Edits to a nanobody directed at a Saccharopolyspora Uma2 family endonuclease

Target, the Uma2 family endonuclease: MKPITWPDHLLTLTEYAALPEDRSRHYELQEGVLTGAPRPGTWHQRVAYSMAFELEDVLPDEWEPICGMEVVVEERWPPTVRVPDVAIVPTRLIDQDMQMLSASDLLGVVEVSVPGSRTLDTVTKCSEYATAGIPLYWQVDPEPSVTLTDYRLAGDVYRIAWRGGGRFTSTESVRMCLDLELLGHRRSGGVP

Starting binder, a 120-residue nanobody: QVQLQESGGGLVQPGGSLRLSCAASGSVGRFIAMGWYRQTPGNQRELVATISSRGSTYYADSLKGRFTISRENAENTVYLQMNSLKPEDTAIYYCKYTGYDADGEPEQYWGQGTQVTVSS

Folding the sequences together gives this model.
């Protein structure tokens, strides 16, 4: 699908921020190029919200998970803006009601794959987030069964700390244990 | 599909000049920008200059006004005029094309690179 008006130039951050909202597409900026994809379906959003919920339960008070916020990954020309499914953000920035986040402020990001996005998620975004200095990148692939790749920053590149299905345990930065198969299921009744 | 052919690299003495060219063929009517990047061994490619389909130009700050990017009026060839060359300009120079394919999806292509060597 195409945006309403196709740019004839690489966009600045100001031009990107001034784009009209589009209910049919999520826009991102890759080195000045406007990109877009259909808005994610309900199952994808359930997995993303489940990740955010689990993170909120374990994060220290100064950090919060937030879904669907634009993150300036590269401010220098040509700029890159991504919209990770979950960003781990300082609470003080949420209290300021920010319109866009800076990658330099984040503890981590989570991306939930959609069909056809694996190369973008594993090659392009992996490089972009590492260069931007984001300490933690979790890539969740919900099909055929839920798997997670735990990327951790080492210098200016990511190293894989863990990849697999089943039970995921994180012991650094974010301390948690997840049953990955439960991320795709409806959360029962709100019972604690 | 867009194919890129770079030319104009070579050996030059310090203070000299070179003009790189990059000819794009194929689906060139939907491009957004073309540009030049350079890479030295052990380092990532770094931006040198870009020119958009509307003619807007951008230069990396480190060039100190020594390089000029331009585009032929037929808009399928982009040039990089490099003046006052220094040994630190020695690198492989890559042409990059950025545009949209027939389905409106972003695409980018890289050339194979052309060596520029500045030495006495």
């Amino acid at each position: 699908m195409k945006p309403i008006t196709w740019p004839d130039h690489l966009l600045t951050l100001t031009e990107y921020a001034a784009l009209p909202e589009d209910r049919s597409r999520h826009y991102e900026l890759q080195e000045g190029v406007l990109t877009g994809a259909p808005r994610p379906g309900t199952w994808h959003q359930r997995v993303a919200y489940s990740m955010a919920f689990e993170l909120e339960d374990v994060l220290p008070d100064e950090w919060e998970p937030i879904c669907g916020m634009e993150v300036v990954v590269e401010e220098r020309w040509p700029p890159t803006v991504r919209v990770p499914d979950v960003a781990i953000v300082p609470t003080r920035l949420i209290d300021q009601d920010m319109q866009m986040l800076s990658a330099s402020d984040l503890l981590g990001v989570v991306e939930v794959s959609v069909p056809g996005s694996r190369t973008l998620d594993t090659v392009t975004k992996c490089s972009e987030y590492a260069t931007a200095g984001i300490p933690l990148y979790w890539q969740v692939d919900p099909e055929p069964s839920v798997t997670l790749t735990d990327y951790r920053l080492a210098g200016d590149v990511y190293r894989i700390a863990w990849r697999g299905g089943g039970r995921f345990t994180s012991t650094e930065s974010v301390r948690m244990c997840l049953d990955l198969e439960l991320l795709g299921h409806r959360r029962s009744g709100g019972v604690p | 599909q867009v194919q890129l052919q770079e030319s104009g690299g070579g050996l030059v003495q310090p203070g000299g000049s070179l003009r790189l060219s990059c000819a794009a063929s194929g689906s060139v009517g939907r491009f957004i920008a073309m540009g030049w990047y350079r890479q030295t061994p052990g380092n990532q490619r770094e931006l040198v200059a870009t020119i958009s389909s509307r003619g807007s130009t951008y230069y990396a700050d480190s060039l100190k006004g020594r390089f000029t990017i331009s585009r032929e009026n037929a808009e399928n060839t982009v040039y990089l005029q490099m003046n006052s060359l220094k040994p630190e300009d020695t690198a492989i120079y890559y042409c990059k094309y950025t545009g949209y394919d027939a389905d409106g999806e972003p695409e980018q292509y890289w050339g194979q690179g052309t060596q520029v060597t500045v030495s006495s």

The site combines a target loop from Trp6 to Leu10, a largely strand region around Val33, and Trp77 in another loop. The starting binder meets the first loop mainly with CDR1 and CDR2, the strand region with CDR3, and target Trp77 with Leu47 and Tyr58. Numbering is sequential along each chain and follows no antibody scheme. All structures and effects on binding described here are computed predictions, not laboratory measurements. Each variant is built on and compared with the best design so far, called the incumbent.

In the Arg54Asn + Pro106Ala variant, the binder's predicted hold on the target is much stronger. In CDR2, Asn54 keeps the arginine's packing against target Asp8 and His9 and adds a backbone-to-backbone hydrogen bond with Asp8, while binder Ser52 gains a bond to the target's Leu10 backbone. In CDR3, residue 106 shifts from target Thr35 to Val33, and Tyr100 leaves target Pro7. Closer pairing of CDR2 with the target loop may explain the gain, though neither edit is isolated. Both are carried forward.

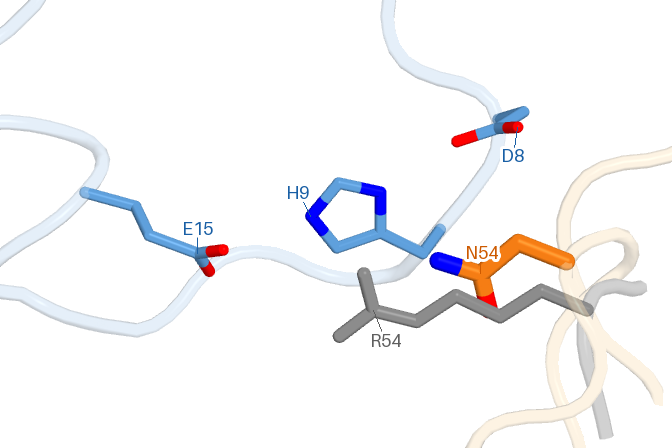
Arg54Asn, with the old side chain in gray, the new one in orange, and target Asp8, His9 and Glu15 in blue. The close-ups each come from a single predicted structure, whose polar contacts are dashed; the text goes by what most predictions agree on, which may be fewer bonds.

Looking at Arg30Lys + Asn54Gln, the computed binding verdict is strongly unfavorable. Arg30 in CDR1 only grazes target Trp6 and Pro7, and lysine finds no lasting contact. Gln54 still hydrogen-bonds to target Asp8 but loses the backbone pairing and the His9 contact, and binder Ser52 loses its bond to target Leu10. The longer amide may disturb the fit between the loops.

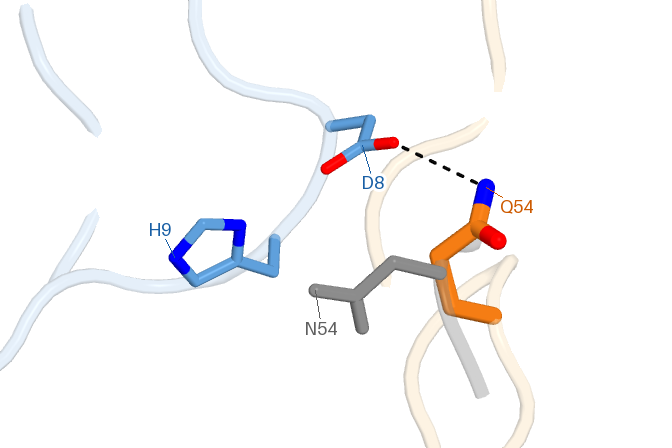
Asn54Gln beside target Asp8 and His9.

Once Tyr58Arg + Tyr100Phe is introduced, the nanobody is predicted to become a much weaker binder. In the incumbent, Tyr58 rests on target Trp77, while Tyr100 lies against target Trp6, Val33 and Leu34 and hydrogen-bonds to the Leu34 backbone. The variant cannot be placed reliably on the target, so the cost of removing one ring and the other residue's hydroxyl cannot be traced to particular contacts.

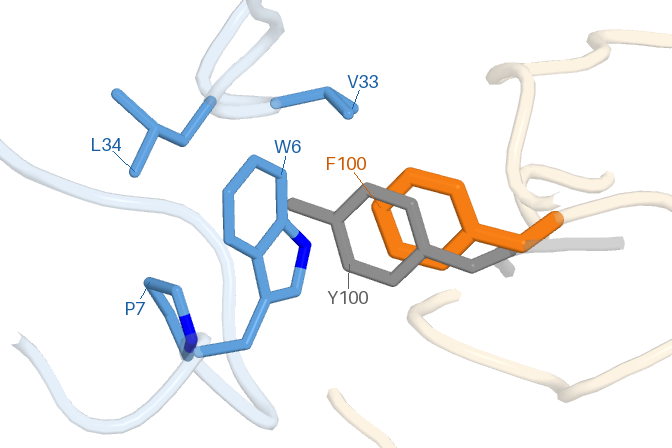
Tyr100Phe with target Trp6, Pro7, Val33 and Leu34.

For Thr50Val + Ser52Asn, the predicted call is enhanced binding. In CDR2, Thr50 only brushes target Leu10 and Trp77, whereas valine packs against Trp77, plausibly because a methyl suits the indole better than a hydroxyl does. Asn52 preserves the serine's contact with target His9 and its bond to the Leu10 backbone, and binder Tyr100 regains target Pro7. Both edits enter the incumbent.

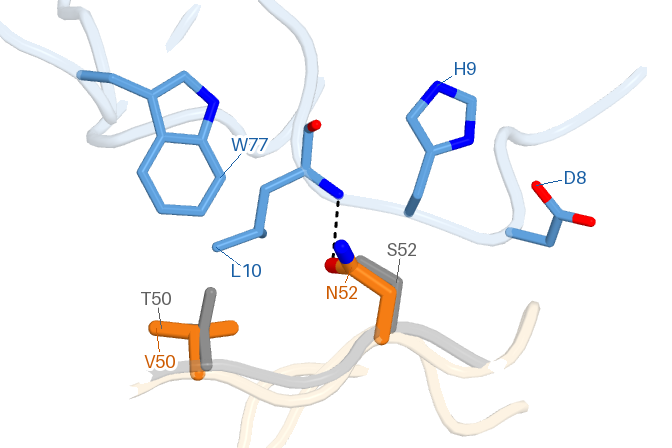
Ser52Asn and Thr50Val with target Asp8, His9, Leu10 and Trp77.

In the Asn54Ala + Gly104Arg variant, the modelled hold on the target is much weaker. Ala54 scarcely reaches target Asp8 and loses the backbone bond, suggesting that the asparagine side chain helps position its own main chain. In CDR3, Gly104 skims target Trp6, but arginine has no stable partner. Binder Tyr100 also loses target Pro7.

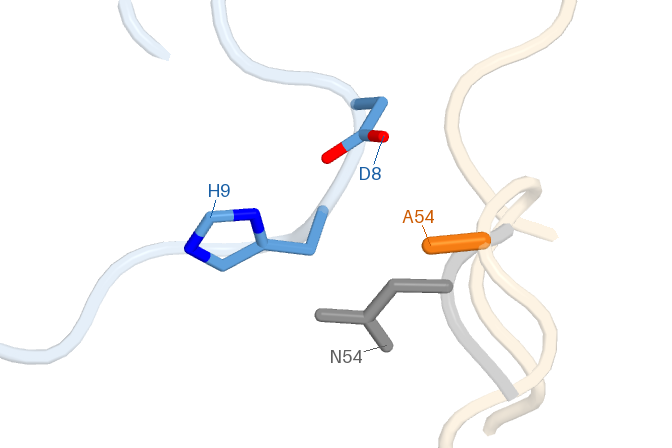
Asn54Ala beside target Asp8 and His9.

Looking at Asn52Met + Tyr100Asn, the predicted binding verdict is neutral. Both positions lose their hydrogen bonds to the target backbone, and Asn100 gives up target Trp6 and Pro7 for faint contact with Val33 and Leu34. New packing may compensate: Met52 spans target His9, Leu10 and Trp77, binder Ile32 reaches target Val33, and binder Ala106 reaches target Gln30. The incumbent stays.

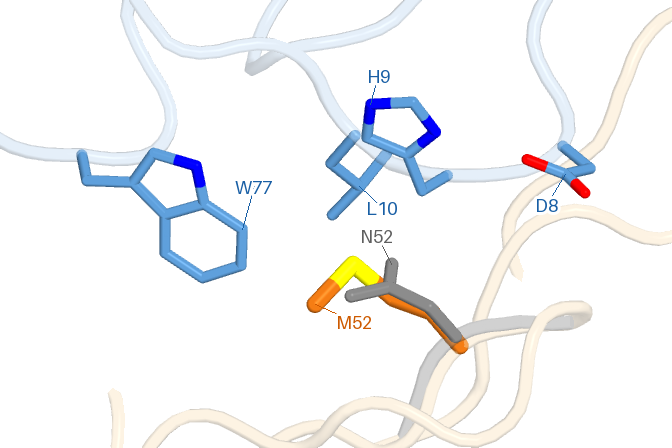
Asn52Met with target Asp8, His9, Leu10 and Trp77.

Once Ile32Leu + Ala106Lys is introduced, the expected binding becomes far weaker. Beforehand, Ile32 in CDR1 contacts target His9, and Ala106 lightly touches target Val33 and Thr35. No dependable arrangement emerges for the variant. A long, charged lysine may fit poorly beside that strand, but the two edits are not separated here.

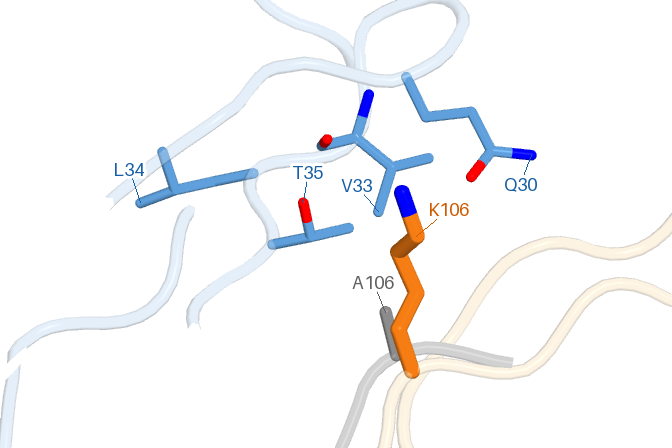
Ala106Lys overlaid on the earlier design's pose, with target Gln30, Val33, Leu34 and Thr35.

For Tyr58Arg + Tyr100Phe, now made on the incumbent carrying Val50 and Asn52, the predicted call is sharply reduced binding. Arg58 still lies against target Trp77. Phe100 keeps target Trp6 but loses Pro7 and the bond to the Leu34 backbone, and binder Ser53 loses its backbone pairing with target Asp8. The missing hydroxyl at 100, the new charge at 58, or both could be responsible.

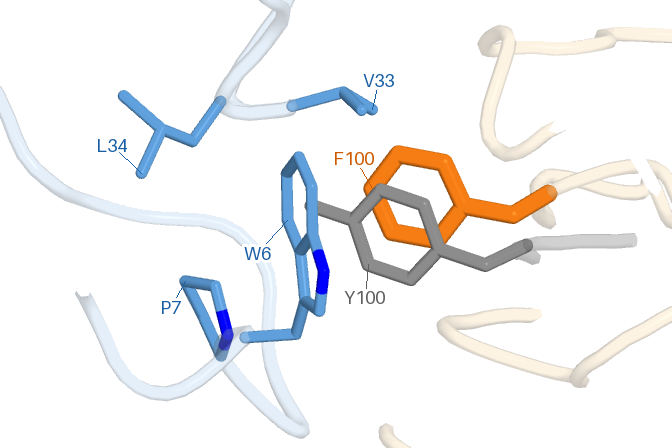
Tyr100Phe with target Trp6, Pro7, Val33 and Leu34.

In the Asn52Tyr + Tyr100Leu variant, the computed hold on the target is much weaker. The edits replace residues that bond to the target backbone at Leu10 and Leu34, putting a bulky ring in CDR2 and removing one from beside target Trp6 and Pro7. The resulting complex is too uncertain for its contacts to explain the loss.

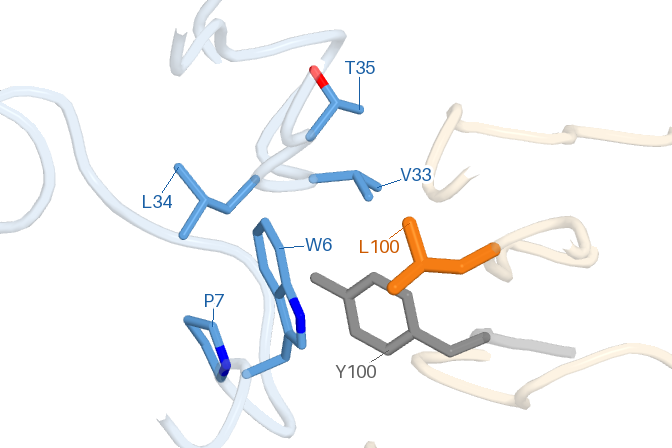
Tyr100Leu with target Trp6, Pro7 and Val33 to Thr35.

Looking at Asn52Gln + Tyr100Leu, the modelled binding verdict is unfavorable. Gln52 retains target His9 and the bond to Leu10, and also reaches Trp77. Leu100 keeps only target Trp6, losing Pro7 and the Leu34 bond. Binder Ser53 and Asn54 each lose an interaction with target Asp8, so the cost may be spread over both CDRs.

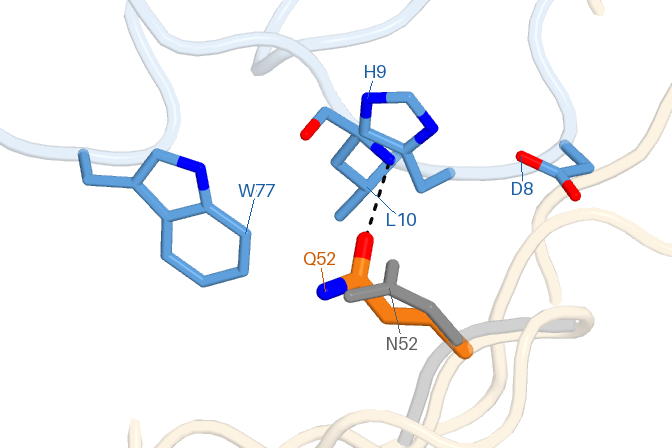
Asn52Gln with target Asp8, His9, Leu10 and Trp77.

Once Ala33Ser + Val50Thr is introduced, the nanobody becomes a weaker binder in the prediction. Residue 33 in CDR1 still contacts target Leu10, and residue 50 still contacts target Trp77, but each now brings a hydroxyl to a nonpolar partner, a likely penalty. Binder Arg30 gains a bond to the target's Pro7 backbone, while binder Ser53 loses its backbone pairing with target Asp8.

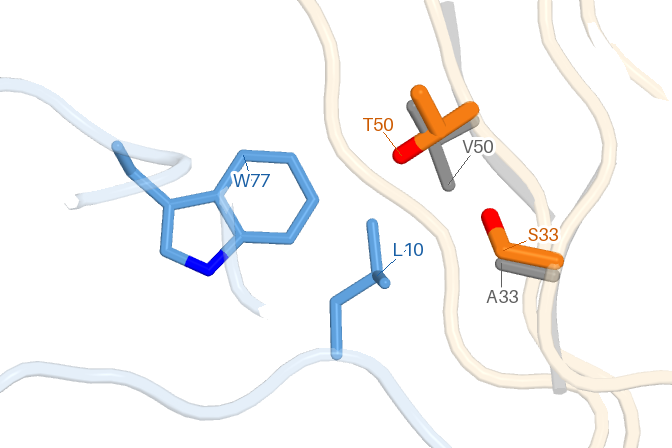
Val50Thr and Ala33Ser with target Leu10 and Trp77.

For Val50Ile + Asn52Thr, the predicted call is greatly reduced binding. The larger Ile50 touches target Leu10 as well as Trp77. Thr52 stays against target His9 but no longer bonds to the Leu10 backbone. Unlike methionine, threonine offers no extra packing in exchange for that bond, which may contribute to the loss.

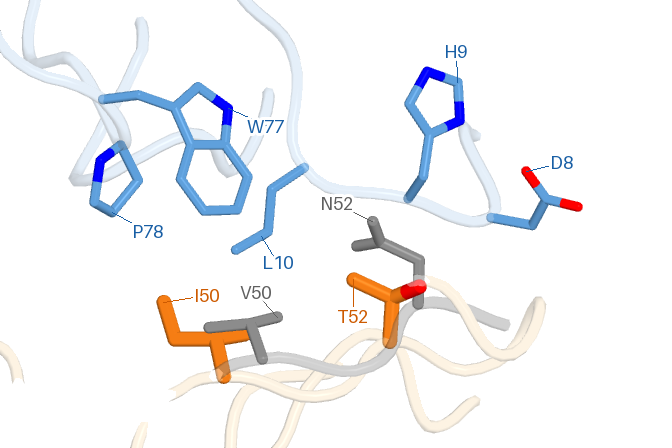
Asn52Thr and Val50Ile with target Asp8 to Leu10, Trp77 and Pro78.

In the Asn52Thr + Gly104Ser variant, the expected hold on the target is much weaker. Ser104, like glycine, hardly meets target Trp6. Thr52 again keeps target His9 without the Leu10 bond, and binder Ser53 loses its backbone pairing with target Asp8. Two large losses now share Thr52, which implicates it without isolating it.

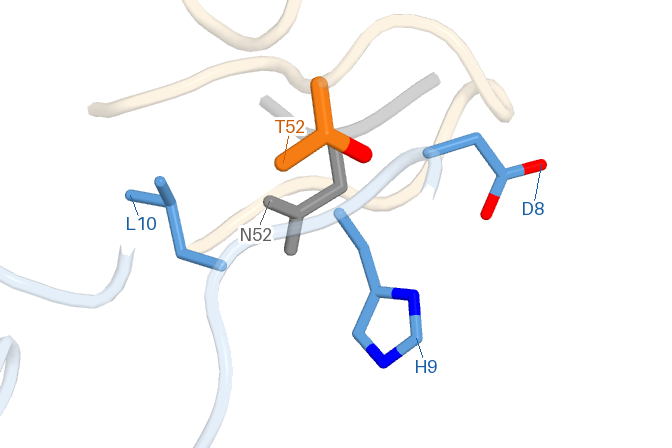
Asn52Thr with target Asp8, His9 and Leu10.

Looking at Arg30Lys + Tyr58Ile, the computed binding verdict is neutral. Arg30 sits near the like charge of target Lys2, and its replacement makes no persistent contact. Ile58 packs against target Trp77 as tyrosine does, suggesting that a nonpolar side chain can serve here without a ring. Neither edit is kept.

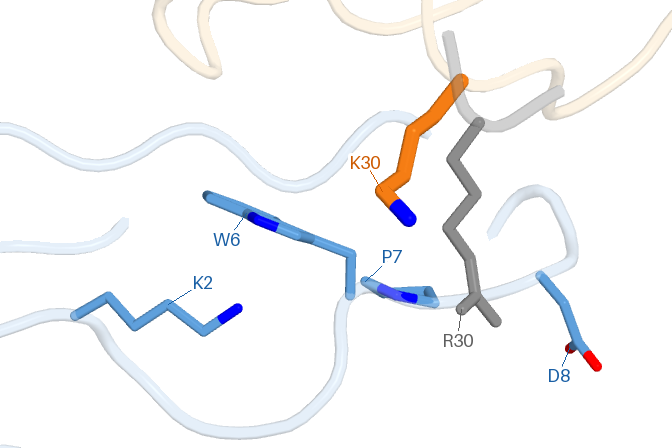
Arg30Lys with target Lys2, Trp6, Pro7 and Asp8.

Once Ile32Leu + Thr98Phe is introduced, the nanobody is predicted to become a tighter binder. Where Ile32 contacts only target His9, leucine covers Asp8, His9, Leu10 and Val33. In CDR3, Phe98 keeps the threonine's contact with target Val33 and adds Leu10, and Gln108 gains a bond to the target's Gln30 backbone. Fuller nonpolar packing between loop and strand apparently outweighs losing the backbone pairing of binder Ser53 with target Asp8 and the contact of binder Tyr100 with target Pro7. Both edits are carried forward, and the result points to Lys106 as the likelier liability in the earlier Leu32 variant.

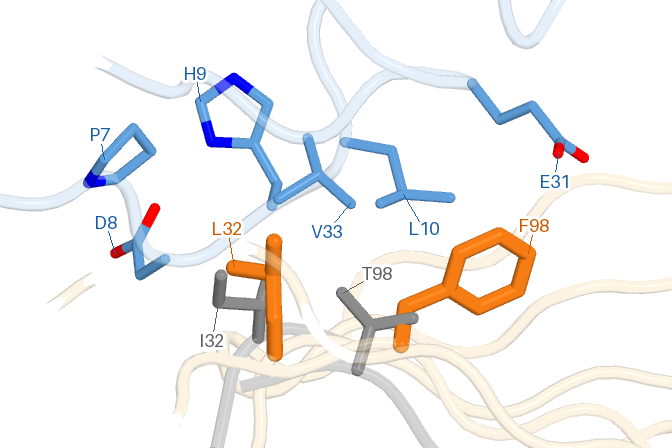
Ile32Leu and Thr98Phe with target Pro7 to Leu10, Glu31 and Val33.

For Ala33Leu + Ser56Tyr, the predicted call is severely reduced binding. In the incumbent, Ala33 sits against target Leu10, and Ser56 in CDR2 just reaches target His9. Both replacements are much larger, so crowding is plausible, but there is no trustworthy placement in which to check it.

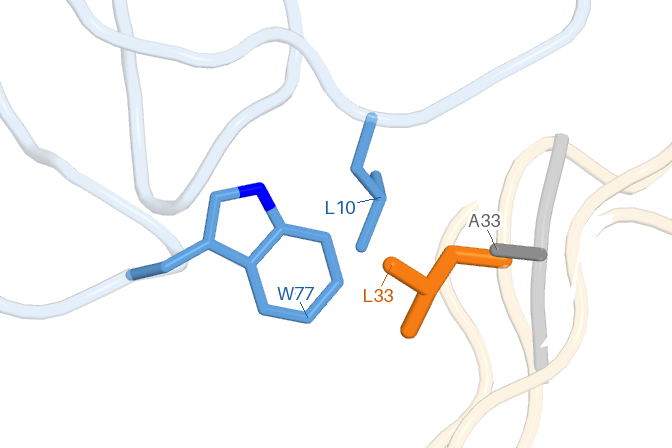
Ala33Leu overlaid on the earlier design's pose, with target Leu10 and Trp77.

In the Leu32Gly + Tyr58Lys variant, the modelled hold on the target is far weaker. Glycine removes the side chain that bridges the target's first loop and Val33, and lysine puts a charge where Tyr58 meets target Trp77. Either could matter, though the variant's position on the target is unresolved.

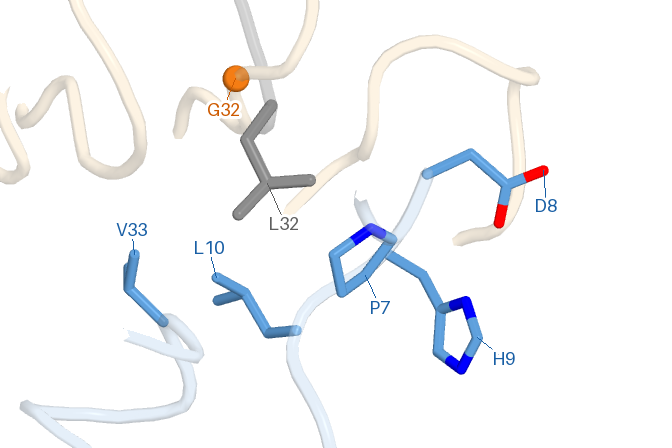
Leu32Gly overlaid on the earlier design's pose, with target Pro7 to Leu10 and Val33.

The best design overall carries Ile32Leu + Thr50Val + Ser52Asn + Arg54Asn + Thr98Phe + Pro106Ala. It is predicted to bind far better than the starting nanobody, and its interface is modelled with confidence.

Final binder: QVQLQESGGGLVQPGGSLRLSCAASGSVGRFLAMGWYRQTPGNQRELVAVINSNGSTYYADSLKGRFTISRENAENTVYLQMNSLKPEDTAIYYCKYFGYDADGEAEQYWGQGTQVTVSS

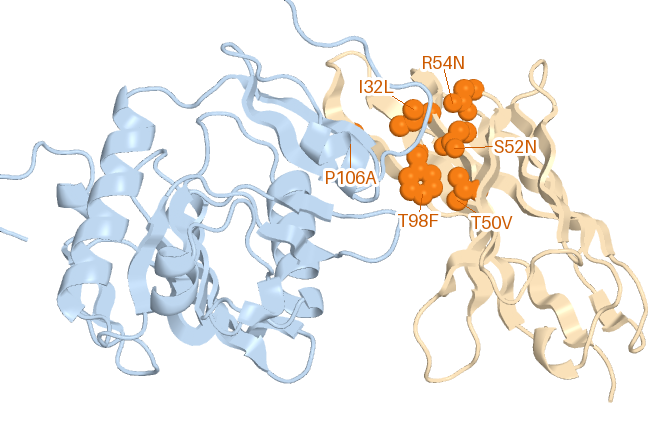
The whole final complex, with the target in pale blue, the binder in pale orange, and side chains that differ from the start as orange spheres.

The predictions favor a binder that combines nonpolar packing on target Leu10, Val33 and Trp77 with hydrogen bonds to the target backbone. Because edits come in pairs, preferences at single positions remain inferences. Binder Leu32 and Phe98 together cover target Leu10 and Val33, with a small Ala33 alongside. Binder Leu47, Val50 and Tyr58 meet target Trp77, and isoleucine appears acceptable at 58.

For backbone recognition, the predictions favor asparagine at binder positions 52 and 54, bonding to target Leu10 and Asp8 with support from binder Ser53, and tyrosine at 100, bonding to target Leu34 and packing against Trp6. The bonds at 52 and 100 are not indispensable, since the Met52 and Asn100 pair fares about as well. Binder Ala106 and Gln108 engage target Gln30. Salt bridges join binder Lys96 to target Glu31 and binder Asp101 to target Arg118, although no variant tests them.

The predictions disfavor variants that place a positive charge at binder position 58, 104 or 106, glycine at 32, serine or leucine at 33, threonine at 50, threonine or tyrosine at 52, alanine or glutamine at 54, or phenylalanine or leucine at 100.